The target is the anti-sigma factor antagonist from Poribacteria bacterium.

Target sequence: MQVNVRHKGNITILDIEGKVIGADALALKSIIDQQIEAANNEAEQEEKLNLILNMERVQMMDSSGLGVLVASYTTIRRNDGRVVLLNLGGNIRSLIVMAKLMTIFDCYNTEAEAIGHFL

Starting antibody Fv, numbered sequentially along each chain: VH: QVQLVQSGAEVKKPGASVKVSCKASGYTYGYVTYHWVRQAPGQGLEWMGRIIPRSDTTKYAPRLQDRVTMTRDTSTSTVYMELSSLRSEDTAVYYCARLDALYGNTLTYEFYWGQGTTVTVSS VL: DVVMTQSPLSLPVTLGQPASISCKSSQSLLNKFGKTFLNWFQQRPGQSPRRLIYKASNRQSGVPDRFSGSGSGTDFTLKISRVEAEDVGVYYCMQTVEGPSTFGQGTRLEIK

Predicted starting complex, target first:
């Protein structure tokens, strides 16, 4: 699994590639947790994490990966941040639907729409 | 490994303005905050304000907010502090300082200081 | 504004002896997530400041382990377990929880 971190204004985008399973799910959680902590350590707590998880190149996800999404959502919201999903593939979308996570996450099909969530 | 290099010393008359630059070398991406801090001769540190280049947001000390402006140039990794309507009590060393929360995706919490810029206001 | 009050303002110390500097804030430095943003800085004569401690108790990389920070809420302490000659300078606490950020008045540490 690889993760590329991009910034567009005050929005952080994680381009996730590969399989989000087992130990790689924990690695993804660690990367997200570091973004949360960095945003909370910006001056005078006026910066909040605005996170896009770009799922376009996610090939596979297990229950550990789904758990990381839920845990990350909860932690981000408790720190007054926001997180959305971008470019769900058909198989990953099916997993999220079956896990009933589509009611939790806002999902977008273009980066422009995902960025628009935070405007 | 980050160095903050400030512009040179300045001598100004009361009523003039000064603009001090702070250029970063090395790694300069992600979650960084620049503070401006001044120190009058024989005195303590005074926080003037901060700029977050990523969002181009500023916050200024209330007693200076009518006279201070902080800006950034992301293409040169440089931030600026401009202080207008200078008075003799504005004579100080002006420091830029930078908090780096991340290096890549790793929390580092590095805090760097520039060398300081002496601004002398004399009639 | 959050007022940061240091004591003592002048601290003469014998080499090899401990030193302790107090910093008290006019309001709690806990943010809404329970994190404390209290920094300690050292300024040696003729030099720019450097950070010693962040988040009240975390020692900055490259700072000797004889420096330690403690405290929570409104009361914070910087301790030097055994003062060395290179520790001469002025020490400042700084809060970054509430804008405007504020410094204490400074504590001048000198060798007797």
């Amino acid at each position: 699994m690889q993760v590329n971190v991009r910034h567009k204004g005050n929005i952080t985008i994680l381009d996730i590639e590969g399989k989000v399973i087992g130990a790689d799910a924990l690695a993804l959680k660690s990367i997200i947790d570091q973004q949360i902590e960095a945003a909370n350590n910006e001056a005078e707590q006026e910066e909040k994490l605005n996170l896009i998880l770009n799922m376009e190149r996610v090939q596979m996800m297990d229950s550990s990966g789904l758990g990381v999404l839920v845990a990350s959502y909860t932690t981000i919201r408790r720190n007054d941040g926001r997180v959305v999903l971008l470019n769900l593939g058909g198989n990953i979308r099916s997993l999220i639907v079956m896990a009933k996570l589509m009611t939790i996450f806002d999902c977008y099909n273009t980066e422009a729409e995902a960025i628009g969530h935070f405007l | 490994q980050v160095q903050l290099v400030q512009s040179g010393a300045e001598v100004k008359k009361p009523g003039a303005s000064v603009k001090v630059s702070c250029k970063a070398s090395g790694y300069t991406y992600g979650y960084v905050t620049y503070h401006w801090v001044r120190q009058a001769p024989g005195q303590g540190l005074e926080w003037m304000g901060r700029i977050i280049p990523r969002s181009d947001t500023t916050k200024y000390a209330p007693r200076l907010q009518d006279r201070v402006t902080m800006t950034r140039d992301t293409s040169t990794s440089t931030v600026y502090m401009e202080l207008s309507s200078l008075r003799s009590e504005d004579t100080a060393v002006y420091y830029c300082a930078r908090l780096d929360a991340l290096y890549g995706n790793t929390l580092t919490y590095e805090f760097y200081w520039g060398q300081g810029t002496t601004v002398t206001v004399s009639s | 504004d959050v007022v940061m009050t240091q004591s003592p303002l002048s601290l003469p110390v014998t080499l090899g002896q401990p030193a302790s500097i107090s910093c008290k804030s006019s309001q709690s430095l806990l943010n809404k997530f329970g994190k404390t943003f209290l920094n300690w800085f050292q300024q040696r004569p003729g030099q720019s400041p450097r950070r010693l401690i962040y988040k009240a108790s975390n020692r900055q990389s490259g700072v000797p382990d004889r420096f330690s920070g403690s405290g929570s809420g409104t009361d914070f302490t910087l301790k030097i377990s055994r003062v060395e000659a290179e520790d001469v300078g002025v020490y400042y606490c700084m809060q970054t929880v509430e804008g405007p950020s504020t410094f204490g008045q400074g504590t001048r540490l000198e060798i007797k």

Every structure here, and every gain, loss or neutral effect, is computed rather than measured.

## Mutant 1

Does heavy-chain L107H improve binding, or is it a liability? It is a predicted liability. The leucine, in CDR-H3, rests against Q34, E37 and A38 on a target helix. Polar histidine may cover this patch less well, but the mutant cannot be placed reliably on the target. The starting design remains the current lead.

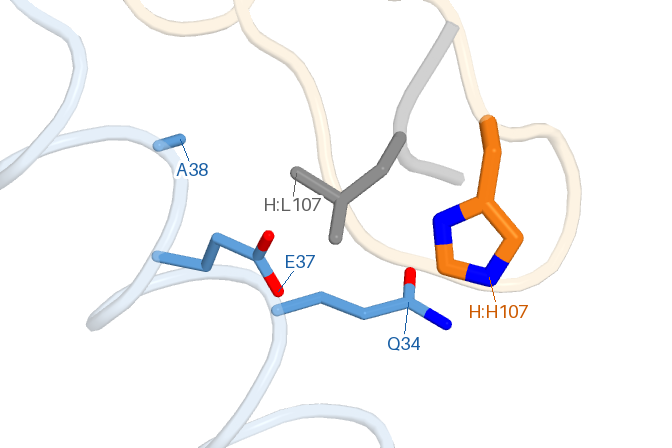
Heavy-chain L107H laid onto the earlier pose, with the old side chain gray, the new one orange and target Q34, E37 and A38 blue. Each close-up shows one of several predicted models, with close polar atoms joined by dashes; the text goes by what most predictions agree on, which may be fewer bonds.

## Mutant 2

In which direction do heavy-chain Y31W, R54S and L102Y plus light-chain T96Q shift affinity? Downward; predicted affinity drops, so the current lead stays.

Heavy-chain Y31 hydrogen-bonds to target T12, R54 forms a salt bridge with target E47, and L102 meets target A38. Light-chain T96 only grazes target E44. Serine cannot keep the salt bridge, and the larger rings may crowd the helix, but without a dependable model or separate tests, the cause stays open.

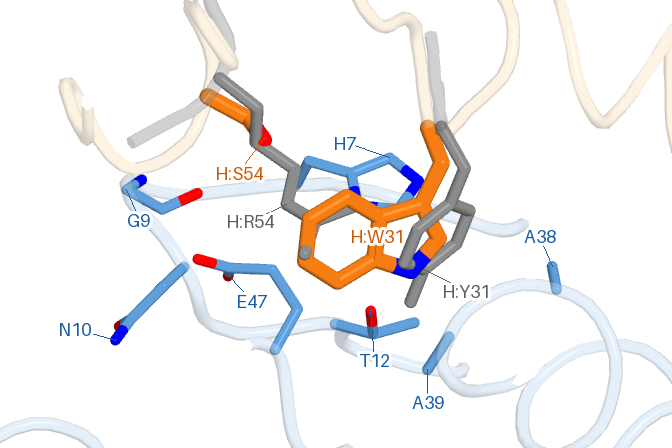
Heavy-chain Y31W and R54S with target H7, N10, T12, A38 and E47.

## Mutant 3

What does heavy-chain Y109F do to the strength of the complex? Nothing notable is predicted, and it is not kept. Phenylalanine gives up this CDR-H3 tyrosine's hydrogen bonds to target E37 and N41 but still lies against both. The salt bridge from heavy-chain R50 to target E44 also disappears. The hydroxyl seems dispensable while the ring remains.

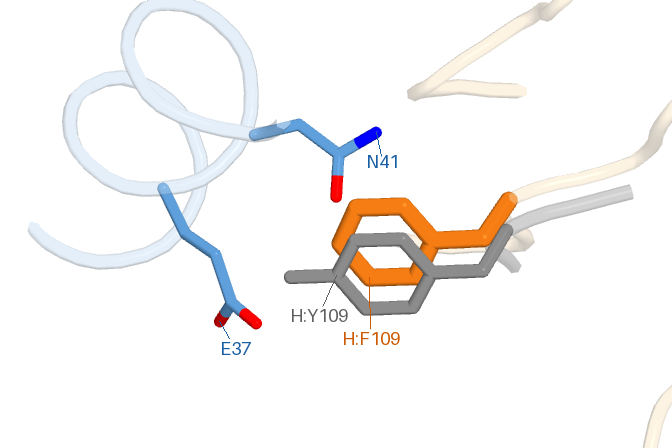
Heavy-chain Y109F with target E37 and N41.

## Mutant 4

Does heavy-chain Y109K with light-chain K32E weaken or strengthen the association? It is predicted to weaken it greatly, and both are discarded.

No trustworthy pose emerges. Lysine might seem a partner for target E37, yet it removes the ring covering that residue and N41. Light-chain K32, in CDR-L1, sits at the edge of target D80, which a glutamate could repel. Either mutation may be responsible.

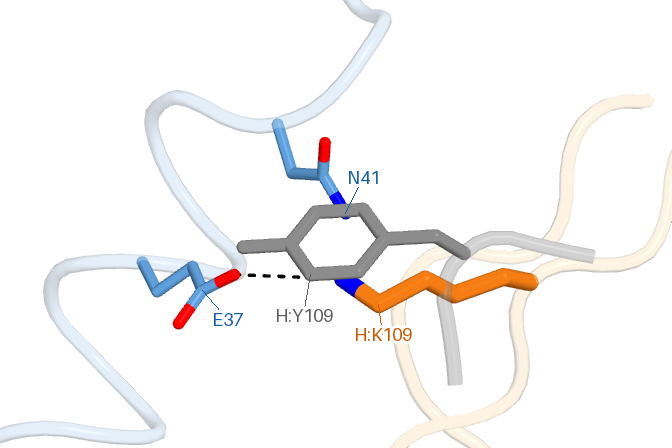
Heavy-chain Y109K with target E37 and N41.

## Mutant 5

How does light-chain V97I compare with the current lead? It is expected to match it, so valine stays. In CDR-L3, valine skims target E44, and isoleucine merely skims A43 as well. New packing elsewhere, on target N41 and A43, may offset a lost hydrogen bond from light-chain S101 to target E44.

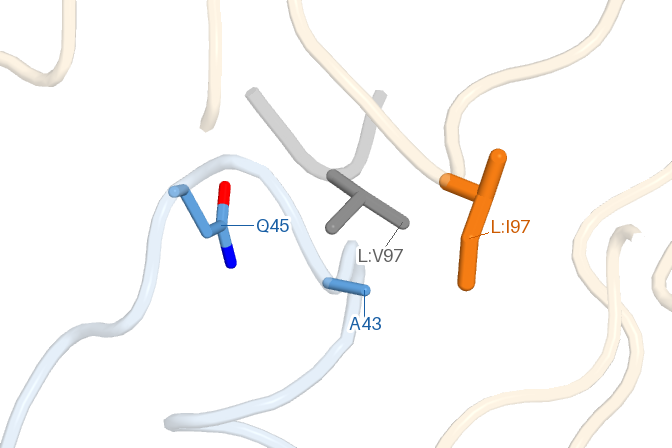
Light-chain V97I with target A43 and Q45.

## Mutant 6

Is heavy-chain N105Y something I'd regret ordering? No, predicted binding improves, and it becomes the current lead.

This CDR-H3 asparagine hardly reaches target V5, Q34 and Q35. Tyrosine settles against target V3 and I31, and its backbone hydrogen-bonds to target Q35. Heavy-chain L107 also gains a backbone hydrogen bond to target Q34. The ring probably covers a hydrophobic patch between strand and helix, seating the loop more closely.

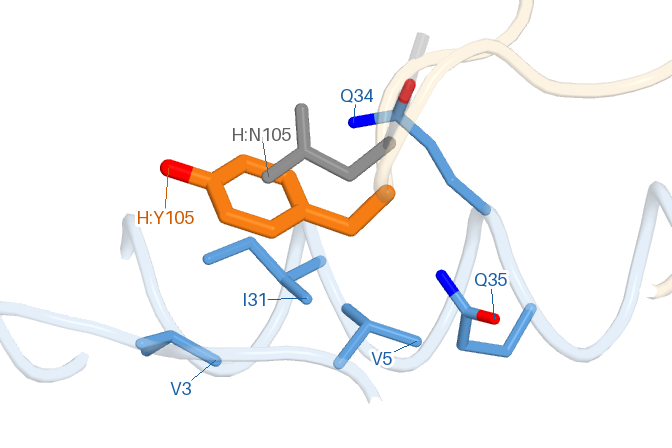
Heavy-chain N105Y with target V3, V5, I31, Q34 and Q35.

## Mutant 7

Does heavy-chain Y105N with light-chain V97L improve binding, or is the pair a liability? It is a large predicted liability, and the current lead stands.

Restoring asparagine loses the packing on target V3 and I31 and the backbone hydrogen bonds to Q34 and Q35, plausibly explaining much of the drop. The light-chain leucine only brushes target E44 and Q45, though it may add a cost.

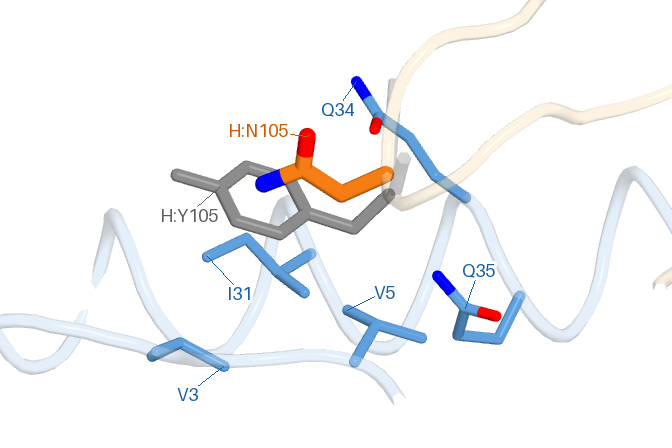
Heavy-chain Y105N with target V3, V5, I31, Q34 and Q35.

## Mutant 8

Which way does affinity move with heavy-chain Y31F, A101V and T106K plus light-chain K35Y? Upward; predicted affinity rises, and all four join the current lead.

Heavy-chain V101 keeps alanine's contact with target A38 and extends to N41. Light-chain Y35 leans on target E37, whereas lysine had no stable partner. Heavy-chain F31 loses the hydrogen bond to target T12 but still covers A38 and A39, while heavy-chain 106 remains marginal to target Q34. Fuller coverage of the helix and adjoining loop may explain the gain, though no mutation is isolated.

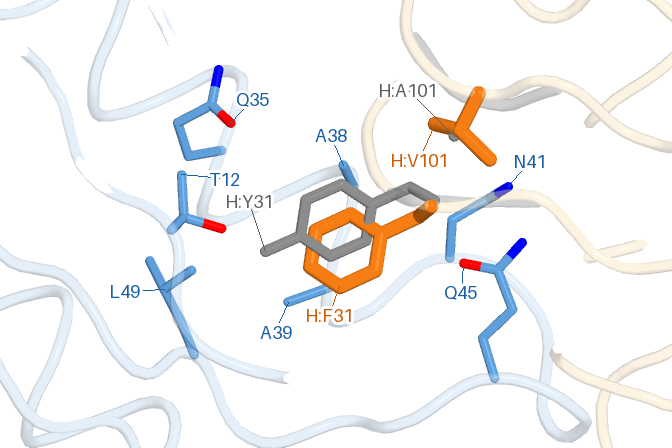
Heavy-chain Y31F and A101V with target T12, A38, A39 and N41.

## Mutant 9

What do heavy-chain V101I and L102I plus light-chain Y35H and P100L do to the complex? They weaken it in the prediction, and none is retained.

Heavy-chain I101 keeps valine's contacts, and I102 adds target Q34 and Q35. However, light-chain H35 gives up target E37, and heavy-chain Y105 loses its backbone hydrogen bond to target Q35. Light-chain 100 makes no lasting contact either way. The losses may outweigh the added packing.

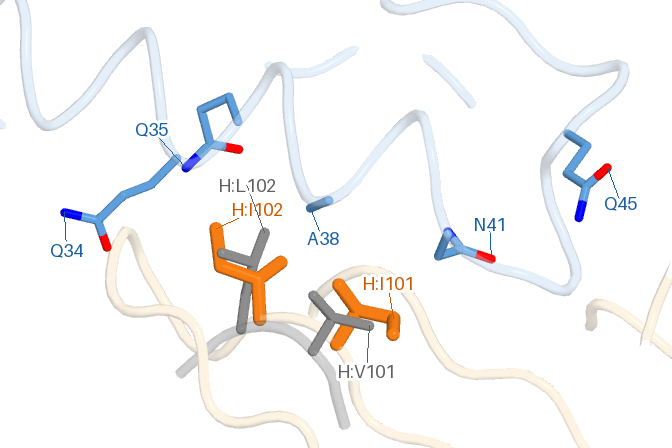
Heavy-chain L102I and V101I with target Q34, Q35, A38 and N41.

## Mutant 10

Does light-chain T96H weaken or strengthen the association? Neither, by the prediction, so threonine stays. Threonine makes only glancing contact with the target's E42–E44 loop, whereas histidine presses against E42 and makes a backbone hydrogen bond to Q45. In a possible trade, heavy-chain I52 leaves target Q45 and light-chain S101 loses its bond to target E44.

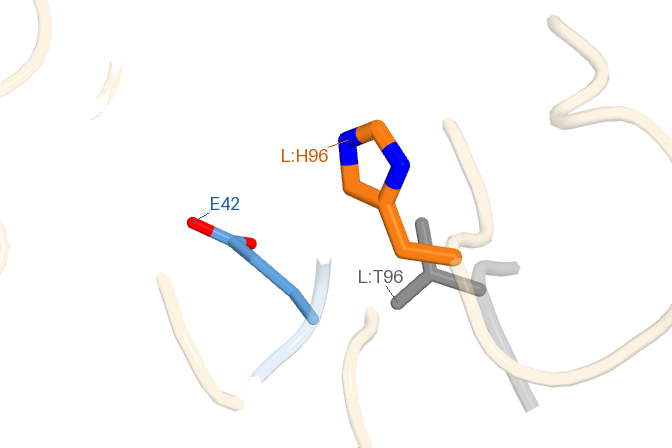
Light-chain T96H with target E42.

## Mutant 11

How does a mutant with heavy-chain Y29F, R50K, R54H and V101A compare with the current lead? It is expected to underperform badly and is dropped.

In CDR-H2, R50 pairs with target E44 and R54 hydrogen-bonds to the backbone of target N10; shorter replacements may not reach. Alanine at heavy-chain 101 may lose target N41, while heavy-chain Y29 has only faint contact with target H7 to lose. The mutant's pose is too uncertain to confirm any of this.

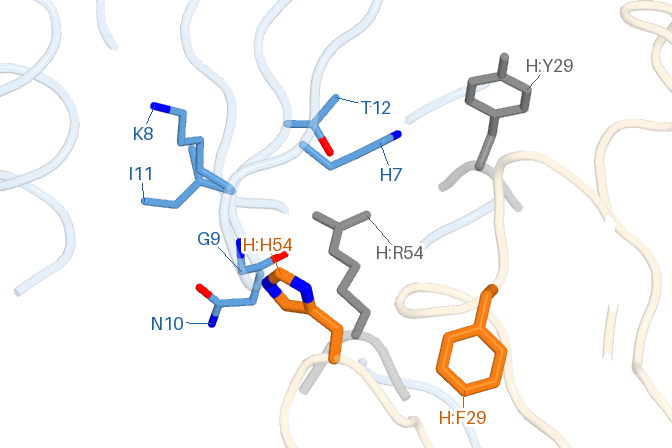
Heavy-chain R54H and Y29F laid onto the earlier pose, with target H7 through T12.

## Mutant 12

Would I regret ordering heavy-chain I52Y? Not really; predicted binding is about the same, and the current lead holds. This CDR-H2 isoleucine touches target Q45. Tyrosine adds target E42 and E47 and bonds to the Q45 backbone, while light-chain S101 loses its bond to target E44. The contacts do not readily explain the lack of gain.

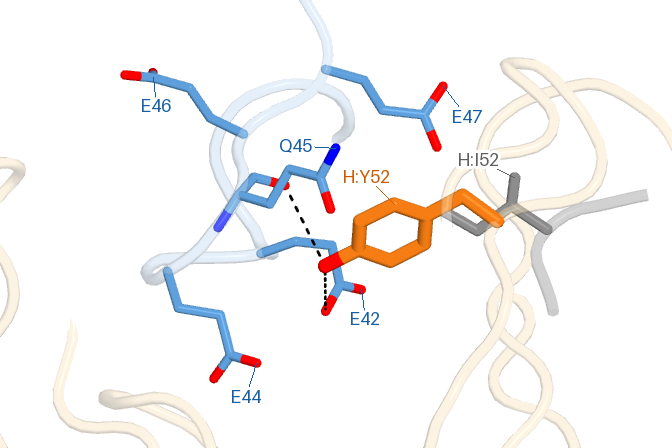
Heavy-chain I52Y with target E42, Q45 and E47.

## Mutant 13

Do heavy-chain Y29F and V101Y improve binding, or are they a liability? They improve predicted binding, and both enter the current lead.

Heavy-chain Y101 keeps target A38, trades N41 for E42 and Q45, and hydrogen-bonds to E42. Tyrosine seems suited to spanning helix and acidic loop, offering both a packing surface and a donor. Heavy-chain 29 stays peripheral to target H7, though the two mutations' contributions are not separated.

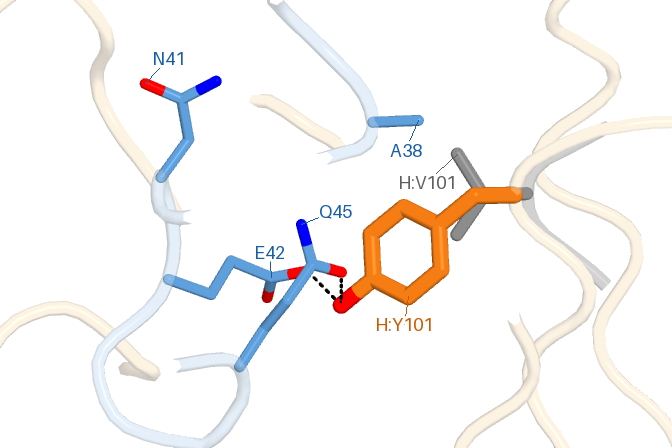
Heavy-chain V101Y with target A38, N41, E42 and Q45.

## Mutant 14

In which direction do heavy-chain K59E, Y105S and Y109H plus light-chain F33Y shift affinity? Sharply downward in the prediction, so none is kept.

Heavy-chain K59E replaces a salt bridge to target E46 and a bond to the A43 backbone with a negative charge near target E44, which light-chain E98 now also approaches. Heavy-chain S105 retains only target I31, and H109 loses the hydrogen bond to target E37. Light-chain Y33 adds target N40, probably too little to offset repulsion and lost packing.

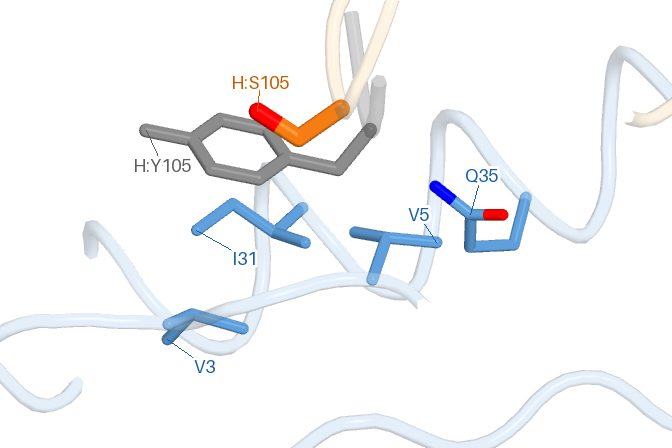
Heavy-chain Y105S with target V3, V5, I31 and Q35.

## The resulting design

Mutant 13 is the overall best, predicted to bind far better than the start, with a moderately confident interface. It carries heavy-chain Y29F, Y31F, A101Y, N105Y and T106K and light-chain K35Y.

Final sequence: VH: QVQLVQSGAEVKKPGASVKVSCKASGYTFGFVTYHWVRQAPGQGLEWMGRIIPRSDTTKYAPRLQDRVTMTRDTSTSTVYMELSSLRSEDTAVYYCARLDYLYGYKLTYEFYWGQGTTVTVSS VL: DVVMTQSPLSLPVTLGQPASISCKSSQSLLNKFGYTFLNWFQQRPGQSPRRLIYKASNRQSGVPDRFSGSGSGTDFTLKISRVEAEDVGVYYCMQTVEGPSTFGQGTRLEIK

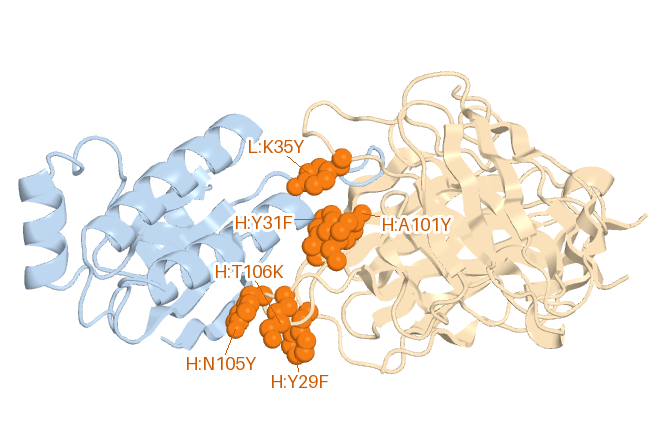
The final complex, with the target pale blue, the binder pale orange and side chains differing from the start as orange spheres.

The predictions favor aromatic and hydrophobic side chains along the target's helix. The clearest cases are heavy-chain Y105 over target V3 and I31, and heavy-chain L107 against target Q34, E37 and A38. Heavy-chain 109 accepts tyrosine or phenylalanine. Tyrosines at heavy-chain 101 and light-chain 35 reach target E42 and E37 respectively, though their support comes from grouped mutations.

For the target's acidic E42–E47 loop, the predictions favor keeping long, positive side chains at heavy-chain R50, R54 and K59, also on grouped evidence. Extra bulk at heavy-chain 52 or light-chain 96 and 97 brings no predicted benefit. They disfavor histidine at heavy-chain 107, and combinations that shrink heavy-chain Y105, put lysine or histidine at heavy-chain 109, or place negative charge beside the target's acidic residues.